# Shaping a minibinder for a NadR/Ttd14 AAA domain

The target is a NadR/Ttd14 AAA domain-containing protein from Pedobacter. Its site combines helices and loops, with hydrophobic side chains lying among charged and polar ones. All structures and binding changes here are computed predictions, not experimental observations.

Target sequence: MKTVNRNNFFVVTGGPGMGKTSLLEEMKRRGYYCIEETGRQVIQDQIRVKGEALPWKSPLLFAELLFKQDLDNFMNCKEQQQPVLFDRGIPDVMGYLKLNNIRLLPHMIQNADQLRYNPLVLITPPWEEIYINDTERKQSFTEAVDTYKMMADIYTRLDYQLLEIPRISVKDRADFMIKAIGF

Starting binder, a helical design of 67 residues: MDDDDDDEEDERKVLRQFYQGMFFAGADDDDDDEDDEFFREVARDMAESLEESGQYKKAAALLRLIS

In silico complex, binder last:
């Protein structure tokens, strides 16, 4: 049996700009251990070294770096018994590739199936009121909704259960999340 | 090609690629100064890559976004 189950590992996914960062910052203030997404650092490093593993140069190479870091993060936390909150998970990288019409790599599929977070995945829904106030960014919200839908689909196809985080204050969302994870 | 529909579709595609990249960069709706600076840094780097491959209209679309 190769399946690894980490019931104390909770993924928060969704589209960008839907309040996920503010929510996870509040959870950190409450003493929860949070693993930040790795994309910003990968992008900044690749720009600095003029590398090719960028979304606009090689989406596949970029996804491979994200996947490697997400795998390392999963494995580095396996001795942790307290809740670990992941800002996106390994399946989010698969969703990214599908959004870009890139074929999923067999090892990503295998690892996503074998390395299991808690079956309950928290998802931030589209929330236009906090997202857009700039006419030049209307396409941004459309892309964010497409990302939300793709992430919901990817996690559901991997047999996770989605729980939508309500569109309420950051502190009330943190209360909701604490009750849902039950630790 | 000189068709306005082709230009709009090209702009949509480059902006889609830009926004998909920003998804995994952790740029959300907070609009703080660090996110704005990172947003601009990414757009400039992507535009530079497009200019190097002769895709000037696509680069201009990105630069308008951050102007």
């Amino acid at each position: 049996m190769k399946t690894v189950n980490r019931n104390n590992f909770f993924v928060v996914t969704g589209g960008p700009g839907m309040g996920k960062t503010s929510l996870l910052e509040e959870m950190k203030r409450r003493g929860y251990y949070c693993i930040e997404e790795t994309g910003r650092q990968v992008i900044q490093d690749q720009i600095r070294v003029k590398g090719e593993a960028l979304p606009w140069k090689s989406p596949l190479l970029f996804a491979e770096l994200l996947f490697k870091q997400d795998l390392d993060n999963f494995m580095n936390c396996k001795e942790q018994q307290q809740p670990v909150l992941f800002d996106r998970g390994i399946p989010d990288v698969m969703g990214y590739l599908k959004l870009n019409n890139i074929r999923l790599l067999p090892h990503m599929i295998q690892n996503a199936d074998q390395l299991r977070y808690n079956p309950l995945v928290l998802i931030t829904p589209p929330w236009e009121e906090i997202y857009i106030n700039d006419t030049e960014r209307k396409q941004s919200f459309t892309e964010a909704v497409d990302t939300y839908k793709m992430m919901a689909d990817i996690y559901t196809r991997l047999d996770y259960q989605l729980l939508e985080i309500p569109r309420i204050s950051v502190k009330d969302r943190a209360d909701f999340m604490i009750k849902a994870i039950g630790f | 090609m000189d068709d306005d529909d082709d230009d709009e579709e090209d702009e949509r595609k480059v902006l889609r690629q830009f926004y998909q990249g920003m998804f995994f960069a952790g740029a959300d709706d907070d609009d703080d100064d660090e996110d704005d600076e990172f947003f601009r840094e990414v757009a400039r780097d992507m535009a530079e890559s497009l200019e190097e491959s002769g895709q000037y209209k696509k680069a201009a679309a990105l630069l308008r976004l951050i102007s």

Each step makes one or more replacements in the binder and is compared with the running best, initially the starting design.

## Both contact helices and their connecting loop

Step 1. Is predicted binding worse or better with asparagine in place of Glu11, threonine in place of Leu15, tyrosine in place of Phe38 and glutamine in place of Ser49?

Result: Far worse. Beforehand, Leu15 rests on the target's Gln139 and Phe38 on its Arg40, Ile43 and Gln44, while the other two contribute little. The variant has no reliable pose, and no single replacement can be blamed.

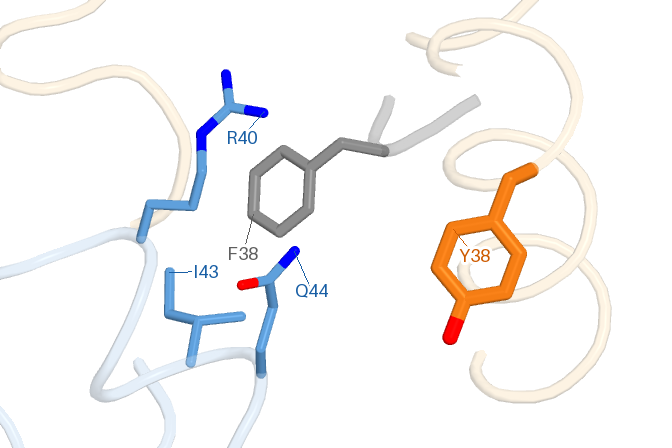
Tyrosine in place of Phe38, overlaid on the earlier pose, with the old side chain gray, the new one orange and the target's Arg40, Ile43 and Gln44 blue. Here and below, any dashes link polar atoms that lie close in one sampled model; the text goes by what most predictions agree on, which may be fewer bonds.

Step 2. How would leucine in place of Phe23, tyrosine in place of Asp28, tyrosine in place of Phe39 and glutamate in place of Val42 change engagement with the target?

Result: It greatly weakens predicted engagement, leaving no dependable pose. All four original residues touch the target, including Val42 at the target's Trp56. A charge beside that ring may be costly, but this step cannot isolate it.

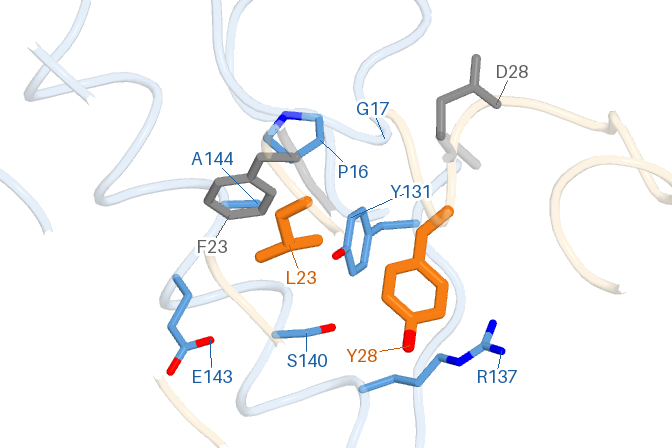
Leucine in place of Phe23 and tyrosine in place of Asp28, with target residues including Pro16, Gly17, Tyr131 and Glu143.

Step 3. Is binding preserved, improved or reduced with threonine in place of Asp10?

Result: Reduced, in the prediction. Neither side chain makes steady contact from this spot in the first helix. The binder's Gln20 loses its hydrogen bond to the target's Glu143, but the contacts offer no clear explanation.

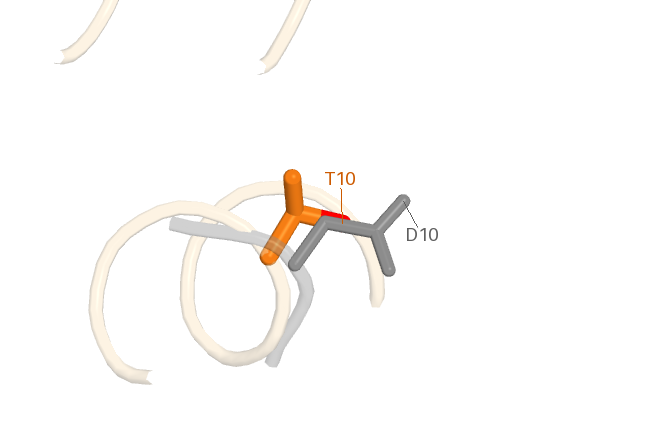
Threonine in place of Asp10, with the old binder overlaid on the new pose and no target residue near enough to draw.

Step 4. Is modelled binding worse or better with glutamate in place of Asp28?

Result: Neither; it is about the same. In the binder's loop, aspartate hydrogen-bonds to the target's Thr21. The longer glutamate instead lies against the target's Pro16 and bonds to the Gly17 backbone, apparently an even trade. The starting design remains the running best.

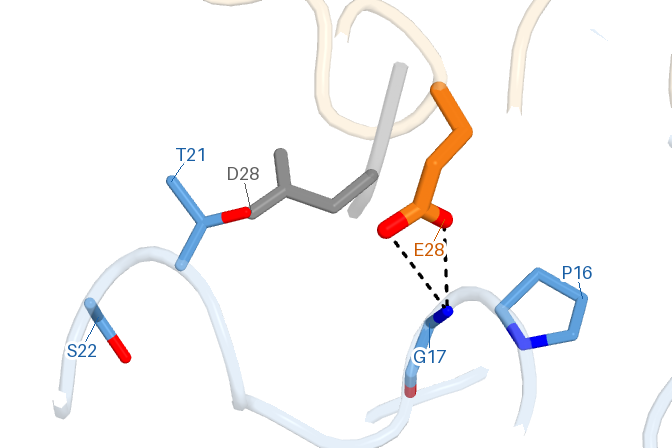
Glutamate in place of Asp28, beside the target's Pro16, Gly17, Thr21 and Ser22.

## The first helix and its neighbours

Step 5. How would asparagine in place of Gln20 change the binder's engagement?

Result: It weakens predicted engagement. Glutamine reaches the target's Leu99 and hydrogen-bonds to its Glu143 and Thr147. Asparagine, one carbon shorter, only grazes Glu143, and the binder's Tyr19 and Phe24 also lose some packing. This position probably needs a side chain that can reach the target's surface.

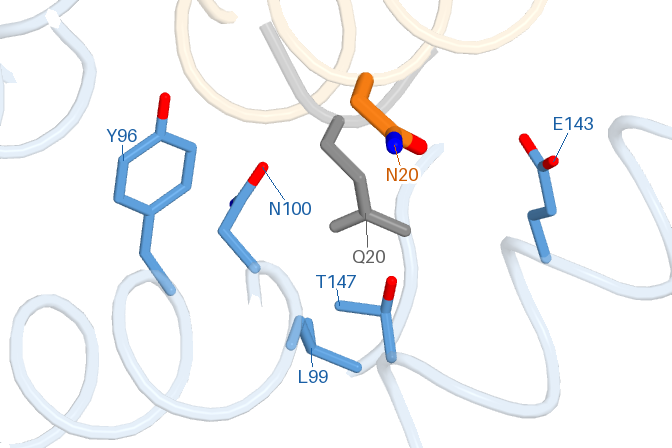
Asparagine in place of Gln20, near the target's Tyr96, Leu99, Glu143 and Thr147.

Step 6. Is binding preserved, improved or reduced with leucine in place of Arg12?

Result: Predicted binding is reduced. A backbone hydrogen bond to the target's Gln139 gives way to packing on the same residue, and the binder's Gln17 loses its bond to the target's Pro55 backbone. Leucine may suit this polar patch less well, or shift the helix.

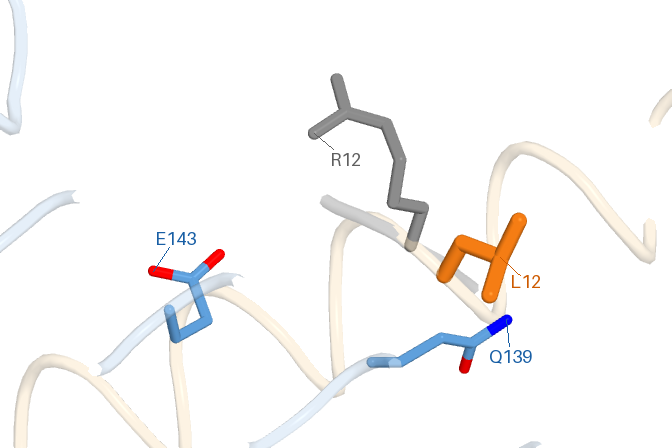
Leucine in place of Arg12, with the target's Gln139 and Glu143.

Step 7. Is computed binding worse or better with alanine in place of Phe23?

Result: Neither; it is roughly unchanged, and the replacement is not kept. The ring covers the target's Pro16, Glu143, Ala144 and Thr147. Alanine retains Pro16 and adds a backbone hydrogen bond to the target's Arg88, so the ring appears dispensable. The binder's Gln20 loses its Glu143 bond here too, suggesting that loss alone does not explain step 3.

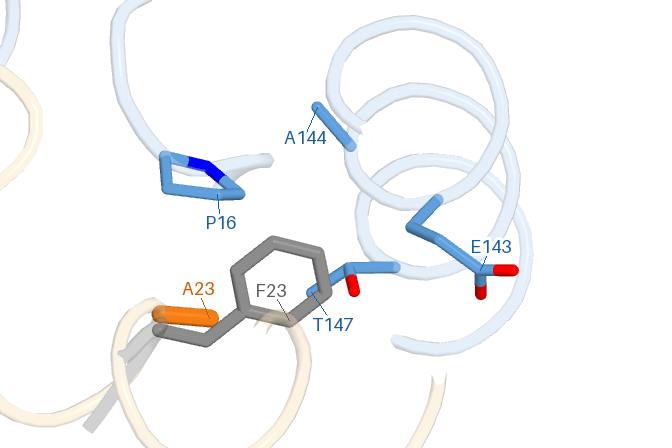
Alanine in place of Phe23, facing the target's Pro16, Glu143, Ala144 and Thr147.

Step 8. How would valine in place of Phe23, glutamine in place of Glu41, aspartate in place of Val42 and tryptophan in place of Asp45 change engagement?

Result: It sharply weakens predicted engagement, and no trustworthy pose emerges. Val42 and Asp45 originally sit against the target's Trp56. Since position 23 tolerates alanine, charge at 42 or bulk at 45 is a likelier cause, though neither is tested alone.

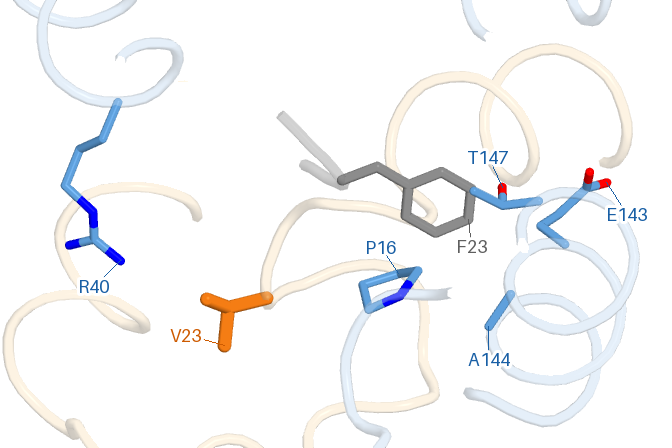
Valine in place of Phe23, overlaid on the earlier pose, with the target's Pro16, Arg40, Glu143, Ala144 and Thr147.

Step 9. Is binding preserved, improved or reduced with leucine in place of Arg16, glutamate in place of Asp29, glycine in place of Asp35 and isoleucine in place of Arg64?

Result: Approximately preserved, by prediction. Salt bridges disappear from Arg16 to the target's Glu143 and Asp146, and from Asp35 to its Arg40. Meanwhile, the new Glu29 hydrogen-bonds along the target's backbone from Gly17 to Gly19 and at Thr21, where backbone amides could suit a carboxylate. Gains and losses may cancel, and the starting design stays.

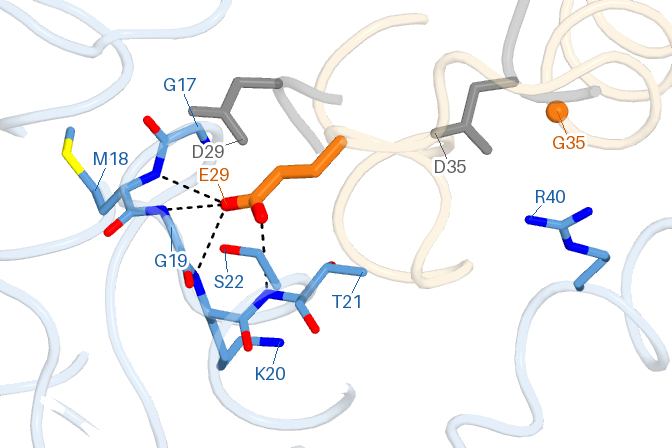
Glutamate in place of Asp29 and glycine in place of Asp35, with the target's Gly17 through Ser22 and Arg40.

## The hydrophobic pocket and the binder's loop

Step 10. Is predicted binding worse or better with methionine in place of Phe24?

Result: Better, and this becomes the running best. Both side chains sit among the target's Phe62, Leu66, Arg88, Asp92 and Tyr96, although methionine gives up the target's Met151. Its flexible chain may let the binder settle more comfortably. The binder's Ala25 now meets the target's Gly39, and Asp29 takes over hydrogen bonding to the target's Thr21 from Asp28.

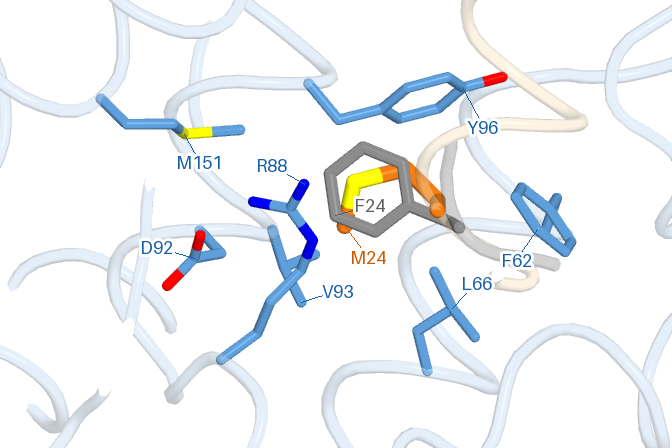
Methionine in place of Phe24, among target residues including Phe62, Leu66, Arg88, Asp92 and Tyr96.

Step 11. How would lysine in place of Leu15, serine in place of Asp29, aspartate in place of Glu34 and alanine in place of Ser49 change engagement?

Result: It weakens modelled engagement. Lysine loses leucine's packing on the target's Gln139, and serine loses aspartate's hydrogen bonds to the target's Gly17 and Thr21. Positions 34 and 49 remain marginal, so the first two replacements are the likelier, though unproven, causes.

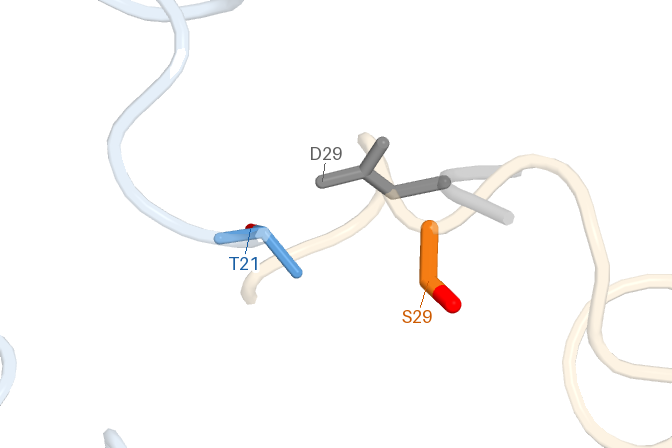
Serine in place of Asp29 near the target's Thr21, with the old binder overlaid on the new pose.

## Around the target's Trp56

Step 12. Is binding preserved, improved or reduced with methionine in place of Asp45?

Result: Predicted binding is essentially preserved, and the running best stands. Both residues lean on the target's Ile47 from the second helix. The more hydrophobic chain finds no new partner, which may be why it brings no gain.

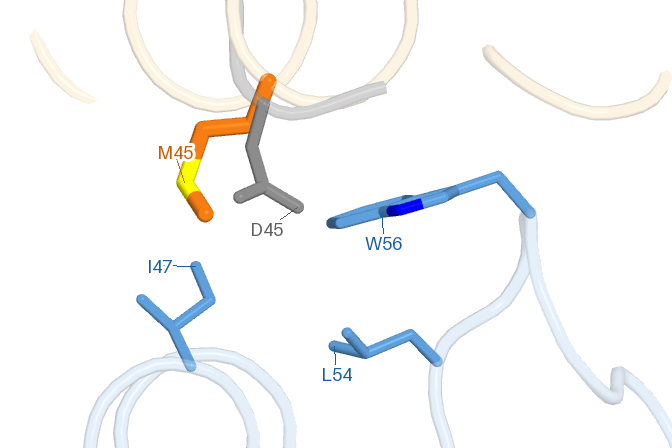
Methionine in place of Asp45, beside the target's Ile47, Leu54 and Trp56.

Step 13. Is computed binding worse or better with alanine in place of Val42?

Result: Better, and alanine joins Met24 in the running best. It still touches the target's Trp56, which now also meets the binder's Phe18 and Met22 and regains a hydrogen bond from Asp45 that lapsed in step 10. A small nonpolar residue seems to let both helices close around the ring, consistent with the poor showing of variants carrying an acid here.

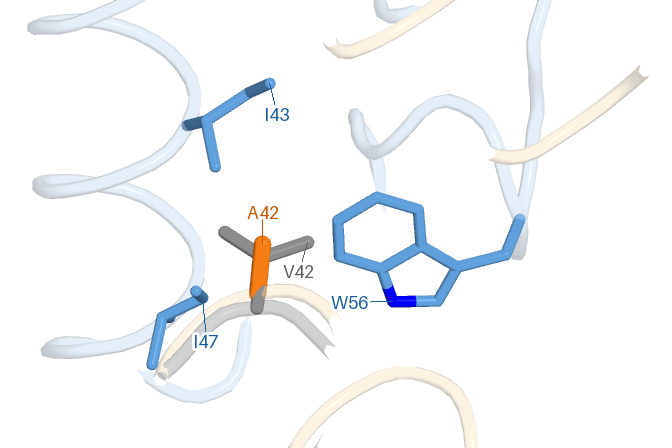
Alanine in place of Val42, with the target's Ile43, Ile47 and Trp56.

Step 14. How would isoleucine in place of Gln17, leucine in place of Gln20, glutamate in place of Asp28 and serine in place of Asp45 change engagement?

Result: It strengthens predicted engagement, and all four are carried forward. Ile17 keeps contact with the target's Trp56, and Leu20 with its Tyr96 and Leu99, although the glutamines' hydrogen bonds are gone. Glu28 adds contact with the target's Gly17, while Ser45 retains the bond to Trp56. Nonpolar side chains plausibly suit these hydrophobic partners, but credit cannot be divided.

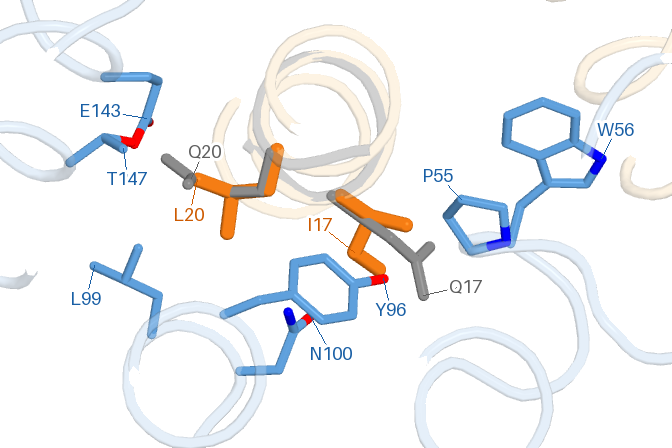
Leucine in place of Gln20 and isoleucine in place of Gln17, with target residues including Pro55, Trp56, Tyr96 and Leu99.

## Along the first helix and amino terminus

Step 15. Is binding preserved, improved or reduced with isoleucine in place of Phe23?

Result: Broadly preserved in the prediction, so phenylalanine stays. Isoleucine keeps the target's Pro16 and Glu143 and trades its Ala144 for Thr147. As with alanine, the position appears tolerant of smaller nonpolar residues.

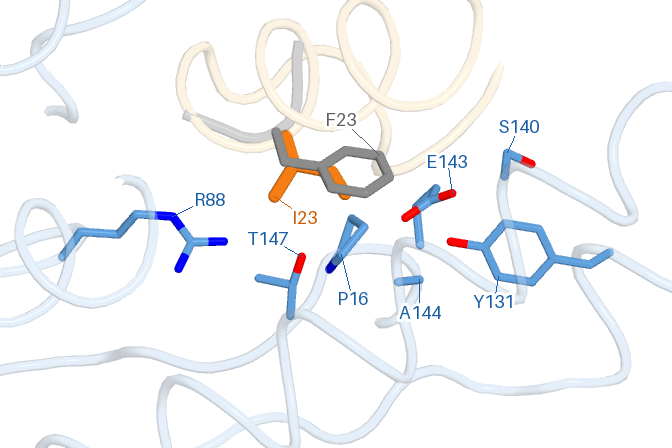
Isoleucine in place of Phe23, with target residues including Pro16, Glu143, Ala144 and Thr147.

Step 16. Is modelled binding worse or better with asparagine in place of Asp2?

Result: Neither; it is about the same, and the replacement is dropped. Neither residue holds onto the target from this terminal loop. The binder's Glu11 comes near the target's like-charged Glu136, with no evident cost.

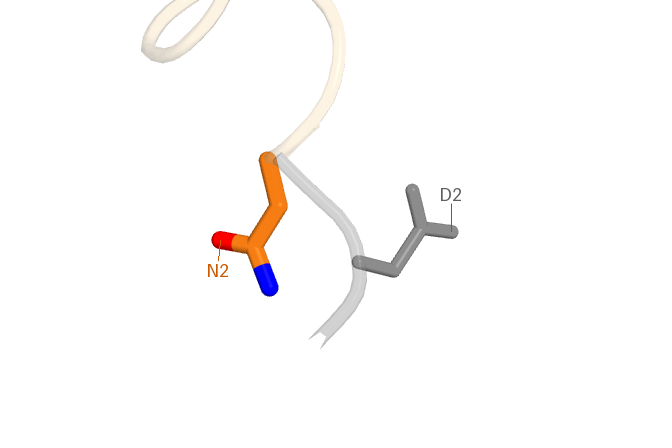
Asparagine in place of Asp2, with the old binder overlaid on the new pose and no target residue within drawing range.

## What this target wants

The best design comes from step 14 and carries Ile17, Leu20, Met24, Glu28, Ala42 and Ser45. It is predicted to bind far better than the start, with a confidently modelled interface.

Final binder: MDDDDDDEEDERKVLRIFYLGMFMAGAEDDDDDEDDEFFREAARSMAESLEESGQYKKAAALLRLIS

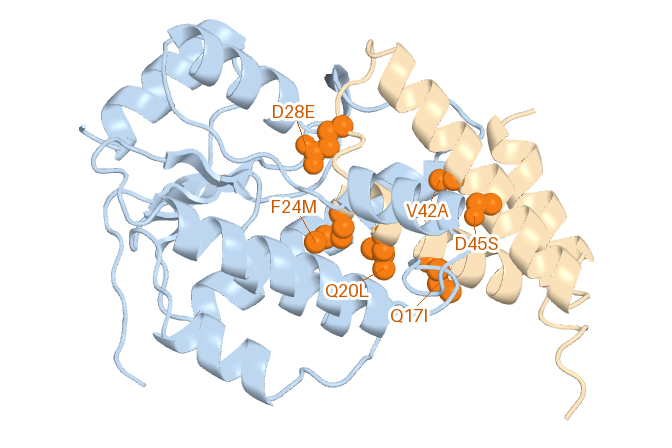
The final complex, with the target pale blue, the binder pale orange and side chains that differ from the start as orange spheres.

The predictions favor flexible methionine at binder position 24, in the pocket lined by the target's Phe62, Leu66 and Tyr96. They also favor small alanine at 42, with binder residues 17, 18, 22, 45 and 46 gathered around the target's Trp56. Leucine at 20, isoleucine at 17 and serine at 45 are supported only as part of a group.

Around this core, the favored design keeps Arg12 and Leu15 at the target's Gln139, Arg16 at its Glu143 and Asp146, Asp35 and Phe38 at its Arg40, and acidic residues at 28 and 29 beside its Pro16-to-Thr21 stretch. Position 23 accepts nonpolar residues of several sizes.

The predictions argue against asparagine at 20, leucine at 12 and threonine at 10. Less certainly, because these appear only in combinations, they discourage an acid at 42, tryptophan at 45, serine at 29 and polar residues at 15.